# Varying a minibinder against the regulator ImmR

The surface covered by the binder in these models lay mainly along a long helix near the C-terminus of ImmR, an HTH-type transcriptional regulator from Rhodobacterales. This stretch mixes leucine, valine and isoleucine with charged and polar side chains.

Target sequence: MTAETQNDWYDPEATTFGDRLAGAREAAGMTQKQMAQRLGVKLKTLQGWEDDVTEPRANKLSTISGLLNVSLRWLLMAEGDGPDAPTDAAEDADVTALVTEIRALRTQVVGTAERLGLLEKKLRKALQDRV

Starting binder, a three-helix design of 94 residues: SMALVRLARALERAGEKFYEQEEDLEAGNIPNEVIDEFMEAVDNLIEQIKAVIRRFGGDGHFPFVIQFLKRFLERVQELRDILEELFEEYIRLR

In silico complex, binder last:
Amino acid sequence: MTAETQNDWYDPEATTFGDRLAGAREAAGMTQKQMAQRLGVKLKTLQGWEDDVTEPRANKLSTISGLLNVSLRWLLMAEGDGPDAPTDAAEDADVTALVTEIRALRTQVVGTAERLGLLEKKLRKALQDRV
Amino acid sequence: SMALVRLARALERAGEKFYEQEEDLEAGNIPNEVIDEFMEAVDNLIEQIKAVIRRFGGDGHFPFVIQFLKRFLERVQELRDILEELFEEYIRLR
Repeated sequence: MTAETQNDWYDPEATTFGDRLAGAREAAGMTQKQMAQRLGVKLKTLQGWEDDVTEPRANKLSTISGLLNVSLRWLLMAEGDGPDAPTDAAEDADVTALVTEIRALRTQVVGTAERLGLLEKKLRKALQDRV
Repeated sequence: SMALVRLARALERAGEKFYEQEEDLEAGNIPNEVIDEFMEAVDNLIEQIKAVIRRFGGDGHFPFVIQFLKRFLERVQELRDILEELFEEYIRLR
């Protein structure tokens, strides 16, 4: 399934993880090159995160949160205002577990919607062949 | 909790019988039990998504996650209703 299908049913006003990452980086006054250098990752890796091609692992998320001075909760879940108004730093394991579950679900959900659409097309074809 | 992921995986497993068996689907050979199991898996996922939205959607703390789930719910409910009508016709014609 292509990004076009995801965008067709996804709320265009909602921000993605990549959007929030890029916004926080820009608010901190850094280019992608500068941030990649400070994180110790390749530029292509950071670009992939900001383009929603891949997601950083948990240890990198903690480093990003500290580097950009944003809470893990805001970065992952978009709660409240952006990086100029960081959320309460007293986040706990329950929020992290919920975010992990939603991330796993998001991957499954895109695949699920795609496969339901494919089944609709196959079933319509099967019914046409029997008319 | 991991309930949503488990239900999404159950739906995927139930759906594999359709996705990999195009000849059986075209010939009218998919048993009613397979269709019923699949539709139940879709309904179970829908109900759990609704439950998550009720639990977390009222306090405003997860706006983008909840909005994503609401958009997904709308799409899956639409497809569910379409598939139900198509399966009813499929069963009637064999």

All structures and outcomes here came from computation, and none from experiment. Each candidate was made from the running best, initially the starting design, and compared with it. Substitutions always refer to the binder.

## 1. V5L, E12N and F64L

The first candidate combined V5L and E12N in helix 1 with F64L in helix 3. The starting design had no reliable placement on the target, so none of its residues had assignable contacts. Predicted affinity stayed about the same. The candidate also lacked a dependable pose and was set aside.

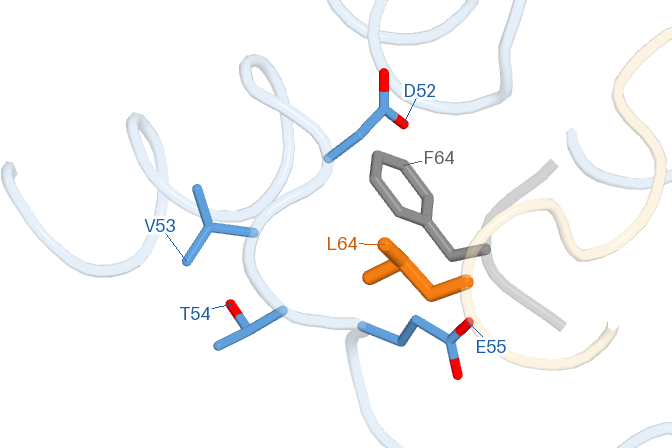
F64L is shown with the old side chain in gray, the new one in orange, and target residues D52, V53, T54 and E55 in blue. The close-ups each come from a single predicted structure, whose polar contacts are dashed; only those that persist from model to model count as bonds in the text.

## 2. R94M

R94M replaced the binder's C-terminal arginine with an uncharged methionine. The modelled interface deteriorated, and arginine was retained. With neither version placed reliably, no contact could explain the decline.

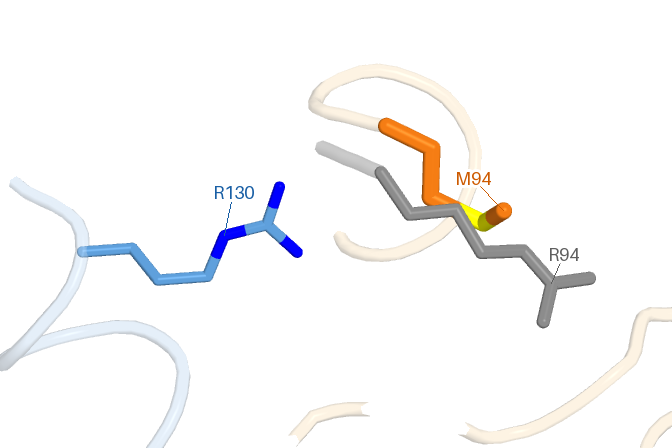
R94M is shown with target R130.

## 3. F64R

F64R put a positive charge in place of an aromatic ring on helix 3. This made little difference to predicted affinity. The binder's position remained uncertain, and the starting design stayed the running best.

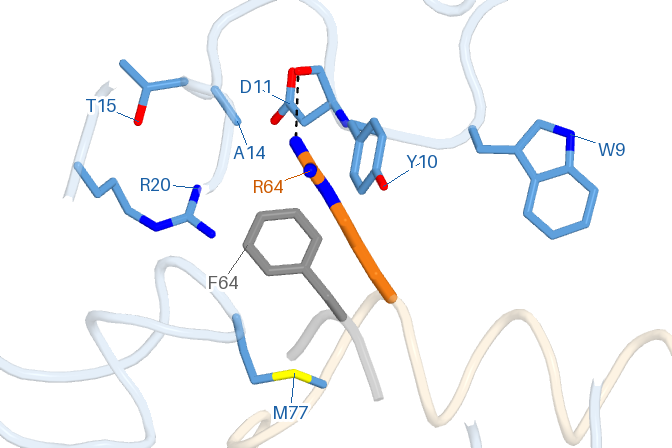
F64R appears with target residues including W9, D11, R20 and M77.

## 4. F64I

At the same position, F64I introduced a smaller, branched hydrophobic side chain. The modelled interface was essentially unchanged. I64 did rest against target T54 and E55, but these contacts brought no evident advantage, and the substitution was dropped.

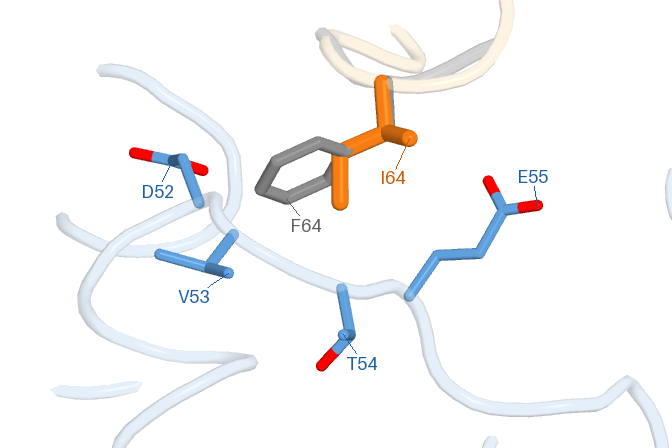
F64I is drawn beside target D52, V53, T54 and E55.

## 5. V5R

V5R exchanged a small hydrophobic residue early in helix 1 for a long, charged one. Predicted affinity held level. No trustworthy pose emerged, and valine stayed.

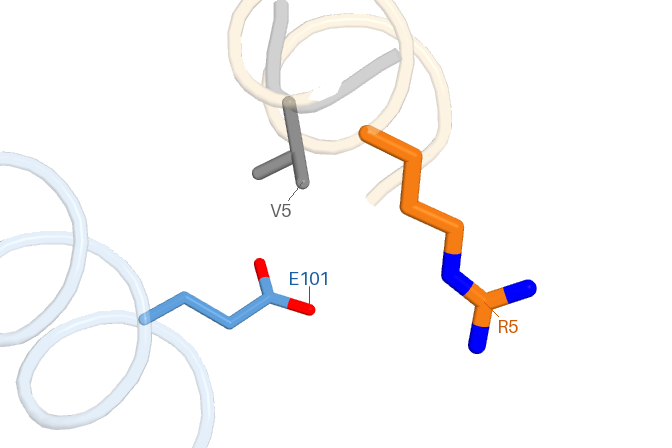
V5R is shown with target E101.

## 6. E22V

Farther along helix 1, E22V replaced an acidic side chain with a nonpolar one. Predicted affinity was lower, so E22 was kept. There were no reliable contacts to compare, although the lost charge or valine's weaker preference for helices could have contributed.

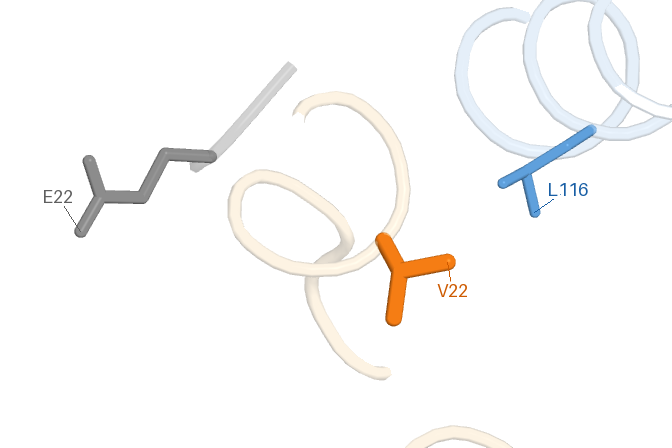
E22V appears with target L116.

## 7. A27E, L86W and E89L

A27E added a charge to helix 1, while L86W introduced a bulky ring and E89L removed a charge in helix 3. Together they made the modelled interface deteriorate, and none was carried forward. The pose was still unresolved, and the loss could not be assigned to any one substitution.

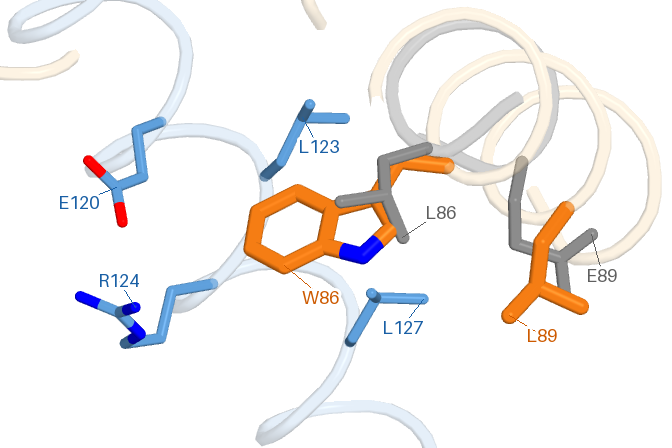
L86W and E89L are drawn with target E120, L123, R124 and L127.

## 8. Q67K

Q67K turned a neutral polar residue of helix 3 into a positively charged one. There was no appreciable change in predicted affinity. The binder again had no well-defined site, and the running best stood.

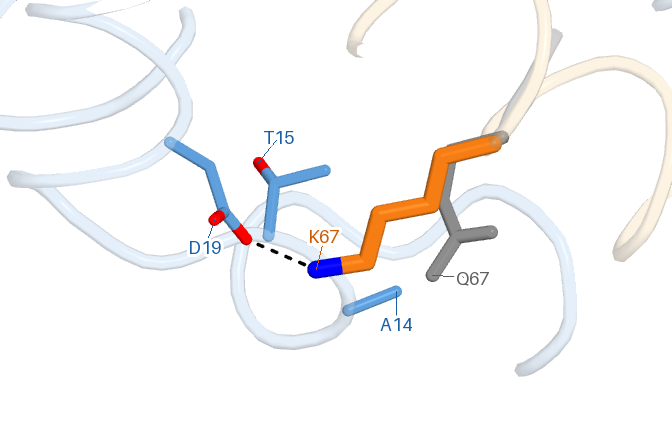
Q67K is shown with target A14, T15 and D19.

## 9. L4F

Near the start of helix 1, L4F swapped leucine for a larger aromatic side chain. The modelled interface was about as good as before. The added hydrophobic bulk did not settle the pose and was not retained.

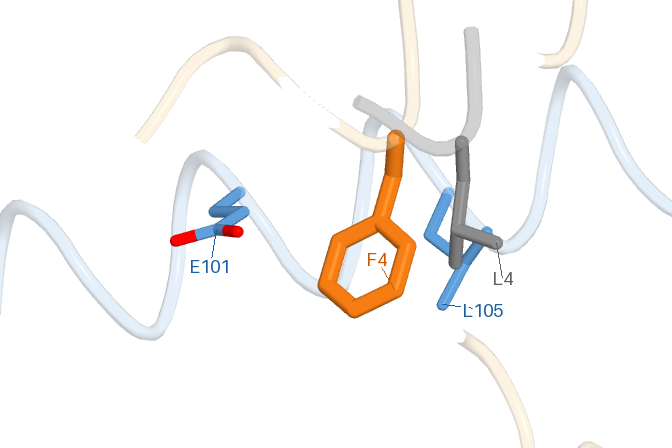
L4F appears beside target E101 and L105.

## 10. F38A, F64Y and F68M

Three phenylalanines changed together: F38A removed a ring from helix 2, while in helix 3 F64Y added a hydroxyl and F68M supplied a flexible nonpolar chain. Predicted affinity remained comparable, leaving the starting design in place. Because the pose was still uncertain, this said little about what these positions would need in a formed interface.

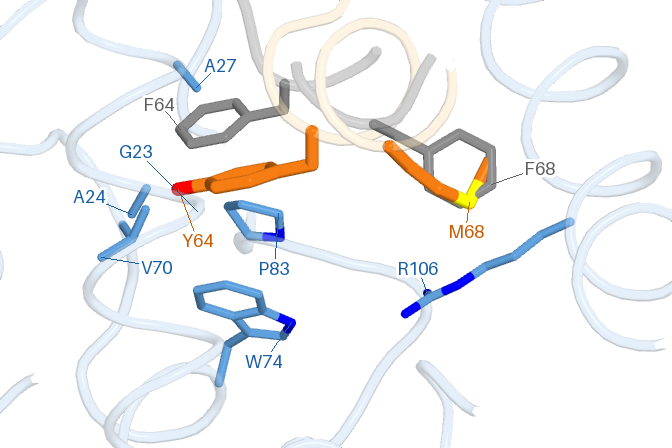
F64Y and F68M are shown with target residues including A24, V70, W74 and R106.

## 11. F72D

F72D replaced another helix 3 phenylalanine, also without an assignable partner, with a short acidic residue. Predicted affinity was far higher, and this candidate became the running best.

The binder now had a credible pose along the target helix, where D72 formed a salt bridge with target R106 and packed against target V110. The likely reason was charge complementarity: a carboxylate can pair with arginine and accept its hydrogen bonds, favoring a particular alignment of the helices. As the only substitution, F72D could be credited with the gain.

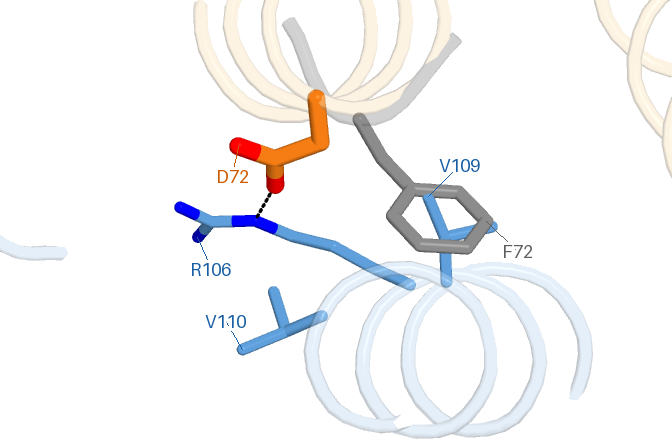
F72D is drawn with target R106, V109 and V110.

## 12. L4D

L4D put an acid in helix 1 where leucine had rested on target L105. The modelled interface held roughly steady, and L4 was kept.

D4 sat near the like charge of target E101, and binder E12 lost its salt bridge with target R115. Meanwhile, binder F62 and F64 gained contacts with target L76 and V53, respectively. These changes may have offset one another, or this end of the interface may simply have been tolerant.

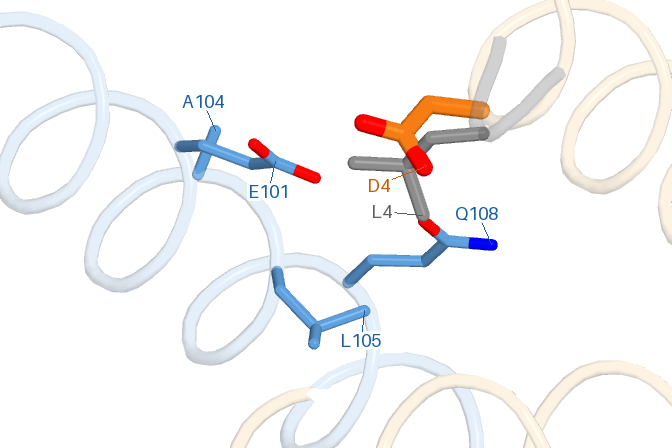
L4D appears with target E101, A104, L105 and Q108.

## 13. A8N, P63L and L83V

This candidate joined A8N in helix 1 to P63L and L83V in helix 3. A8 had touched target Q108, P63 had met target M77, and L83 had packed against target L116, L119 and E120. Predicted affinity scarcely moved, so the running best stayed.

N8 and V83 kept their predecessors' partners, whereas L63 had no consistent one. Elsewhere, packing was both gained and lost. The smaller valine apparently preserved enough hydrophobic contact at position 83, at least in this combination.

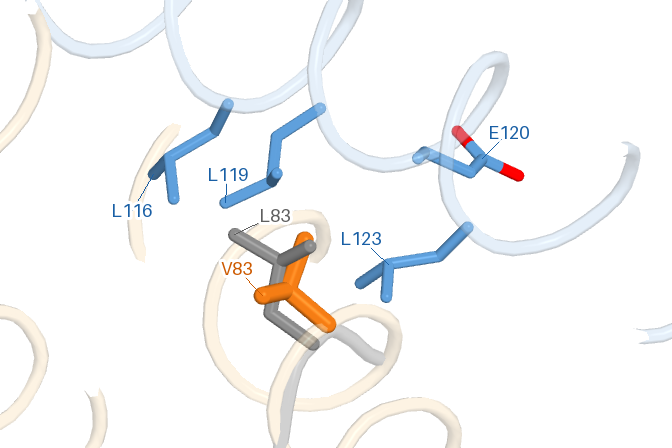
L83V is shown with target L116, L119, E120 and L123.

## 14. I49E, L83R and E89S

I49E changed a helix 2 residue that lay against target V109. In helix 3, L83R replaced the leucine contacting target L116, L119 and E120, and E89S shortened a side chain touching target L127. The modelled interface deteriorated sharply, and the candidate was discarded.

The binder could no longer be placed with confidence. Burying charges against valine and leucine strips them of water without supplying a partner, making I49E and L83R plausible causes, although none of the three substitutions was tested alone.

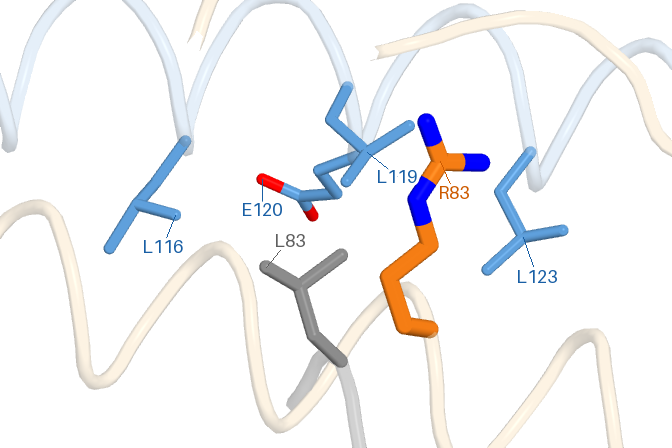
L83R is overlaid on the earlier pose with target L116, L119, E120 and L123.

## 15. L86V

L86V shortened a helix 3 leucine that reached target L123, R124 and L127. The result was lower predicted affinity, and leucine stayed.

V86 still met target L123 and R124 but no longer reached L127. Binder L69 and L79 also lost contact with target V109 and G117, respectively. Leucine's length and shape probably suited this site. Bulk alone might not suffice, since tryptophan had been part of the unfavorable combination in candidate 7.

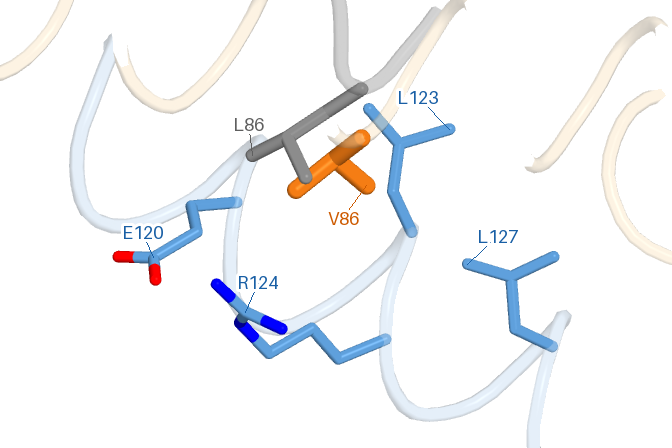
L86V is drawn with target E120, L123, R124 and L127.

## 16. F68K

F68K placed lysine one helical turn from binder D72, where phenylalanine had leaned on target R106. The modelled interface improved greatly, giving a new running best that carried both F68K and F72D.

K68 formed salt bridges with target D19 and D52 and a hydrogen bond to the backbone of target E50. It still packed against target R106, despite their like charges. The pose shifted: binder L4 gained target E101 and I102, and binder L7 gained target L105, while binder A8, E12 and F18 lost contacts with target Q108, R115 and L119, respectively.

Lysine's reach to acidic residues outside the long helix probably outweighed the nearby repulsion. Neither phenylalanine nor the methionine of candidate 10 could offer that charge pairing.

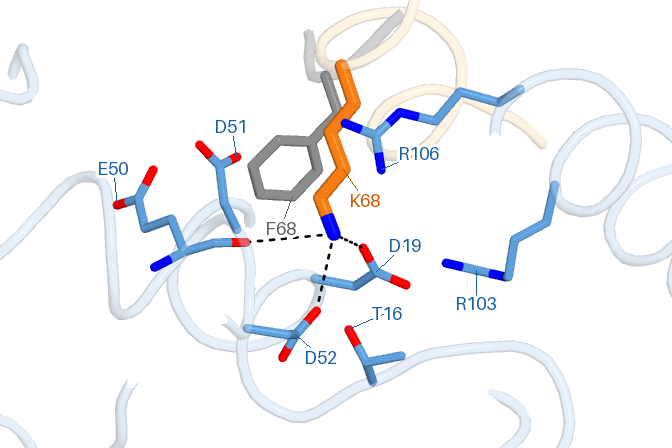
F68K appears with target residues including D19, E50, D52 and R106.

## 17. L93V

At the end of helix 3, L93V trimmed a leucine that only grazed target L127. Predicted affinity came out lower, and the substitution was not kept.

V93 brushed target L127 and R130, and the pose moved. Binder F18, Y19 and L25 gained contacts with target L119, R115 and L123, respectively, while binder L4 and L7 lost their newly acquired ones. The faint contacts at position 93 did not explain the decline, though the wider rearrangement may have contributed.

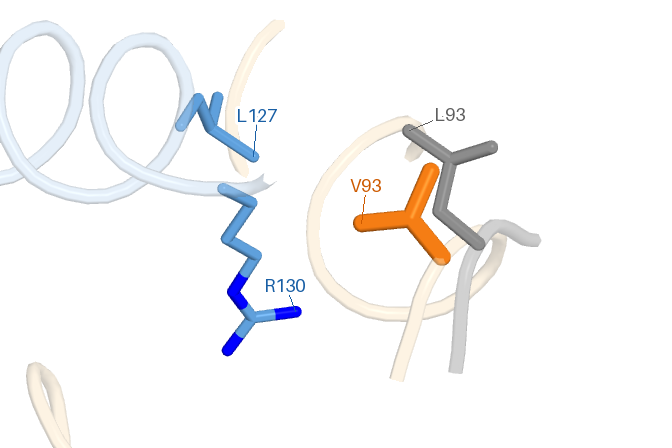
L93V is shown with target L127 and R130.

## 18. F18L, Q21V and P63R

In helix 1, F18L replaced a ring lying against target T112, R115 and L116, and Q21V replaced a polar residue touching target L119. In helix 3, P63R removed a proline that now contacted target W9. Predicted affinity was higher, and all three substitutions entered the running best.

L18 kept target R115 and L116 and traded T112 for L119. V21 stayed on target L119, while R63 found no stable partner. Binder L25 gained target L123, and the charge of binder K68 was no longer close to that of target R106, although binder L45 and L69 lost some packing. A better aliphatic fit around target L119 was a plausible explanation, but the individual effects could not be separated.

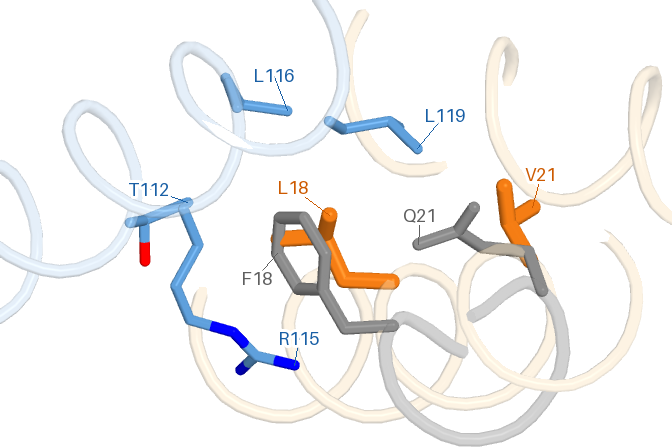
F18L and Q21V are drawn with target T112, R115, L116 and L119.

## The resulting design

Candidate 18 was the best overall, carrying F18L, Q21V, P63R, F68K and F72D. Its interface was confidently modelled, and its predicted affinity was far higher than that of the starting design.

Final sequence: SMALVRLARALERAGEKLYEVEEDLEAGNIPNEVIDEFMEAVDNLIEQIKAVIRRFGGDGHFRFVIQKLKRDLERVQELRDILEELFEEYIRLR

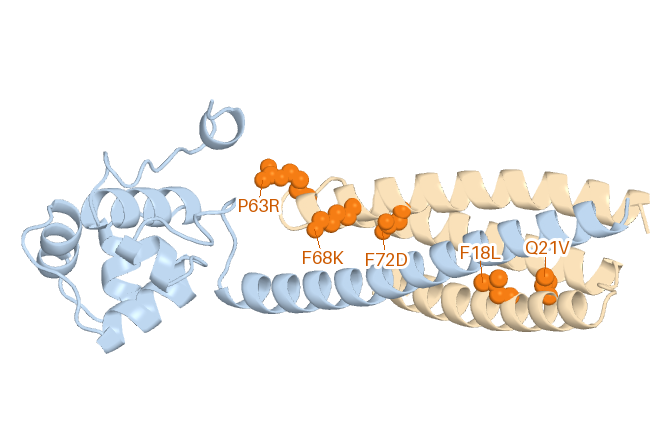
The whole final complex is shown with the target in pale blue, the binder in pale orange, and side chains that differ from the start as orange spheres.

## What this target wants from a binder

The predictions favored hydrophobic coverage along the target's C-terminal helix. At one end, binder L4, L7, F56, F62 and V65 covered a patch formed by target V95, L98, V99, I102 and L105. In the middle, binder L11 and I49 met target V109. Farther along, binder L18, V21, F38, L79 and L83 gathered around target L116 and L119, while binder L25, L86, F87 and Y90 covered the region of target L123 and L127.

Near target R106, the predictions preferred charged side chains to phenylalanine, with the largest gains coming from aspartate at binder position 72 and lysine at 68. D72 kept its salt bridge with target R106 in the final model. K68 retained only its packing on that arginine, so its earlier salt bridges were a less certain feature. Binder E22 paired with target R115, consistent with a preference for an acid there.

The changes to avoid, by these predictions, were valine at binder positions 22, 86 and 93, methionine at 94, and probably charges at the hydrophobic positions 49 and 83. The favored binder matched the target's leucines and valines with nonpolar side chains of sufficient reach, held a lysine at position 68, and set acids opposite target R106 and R115.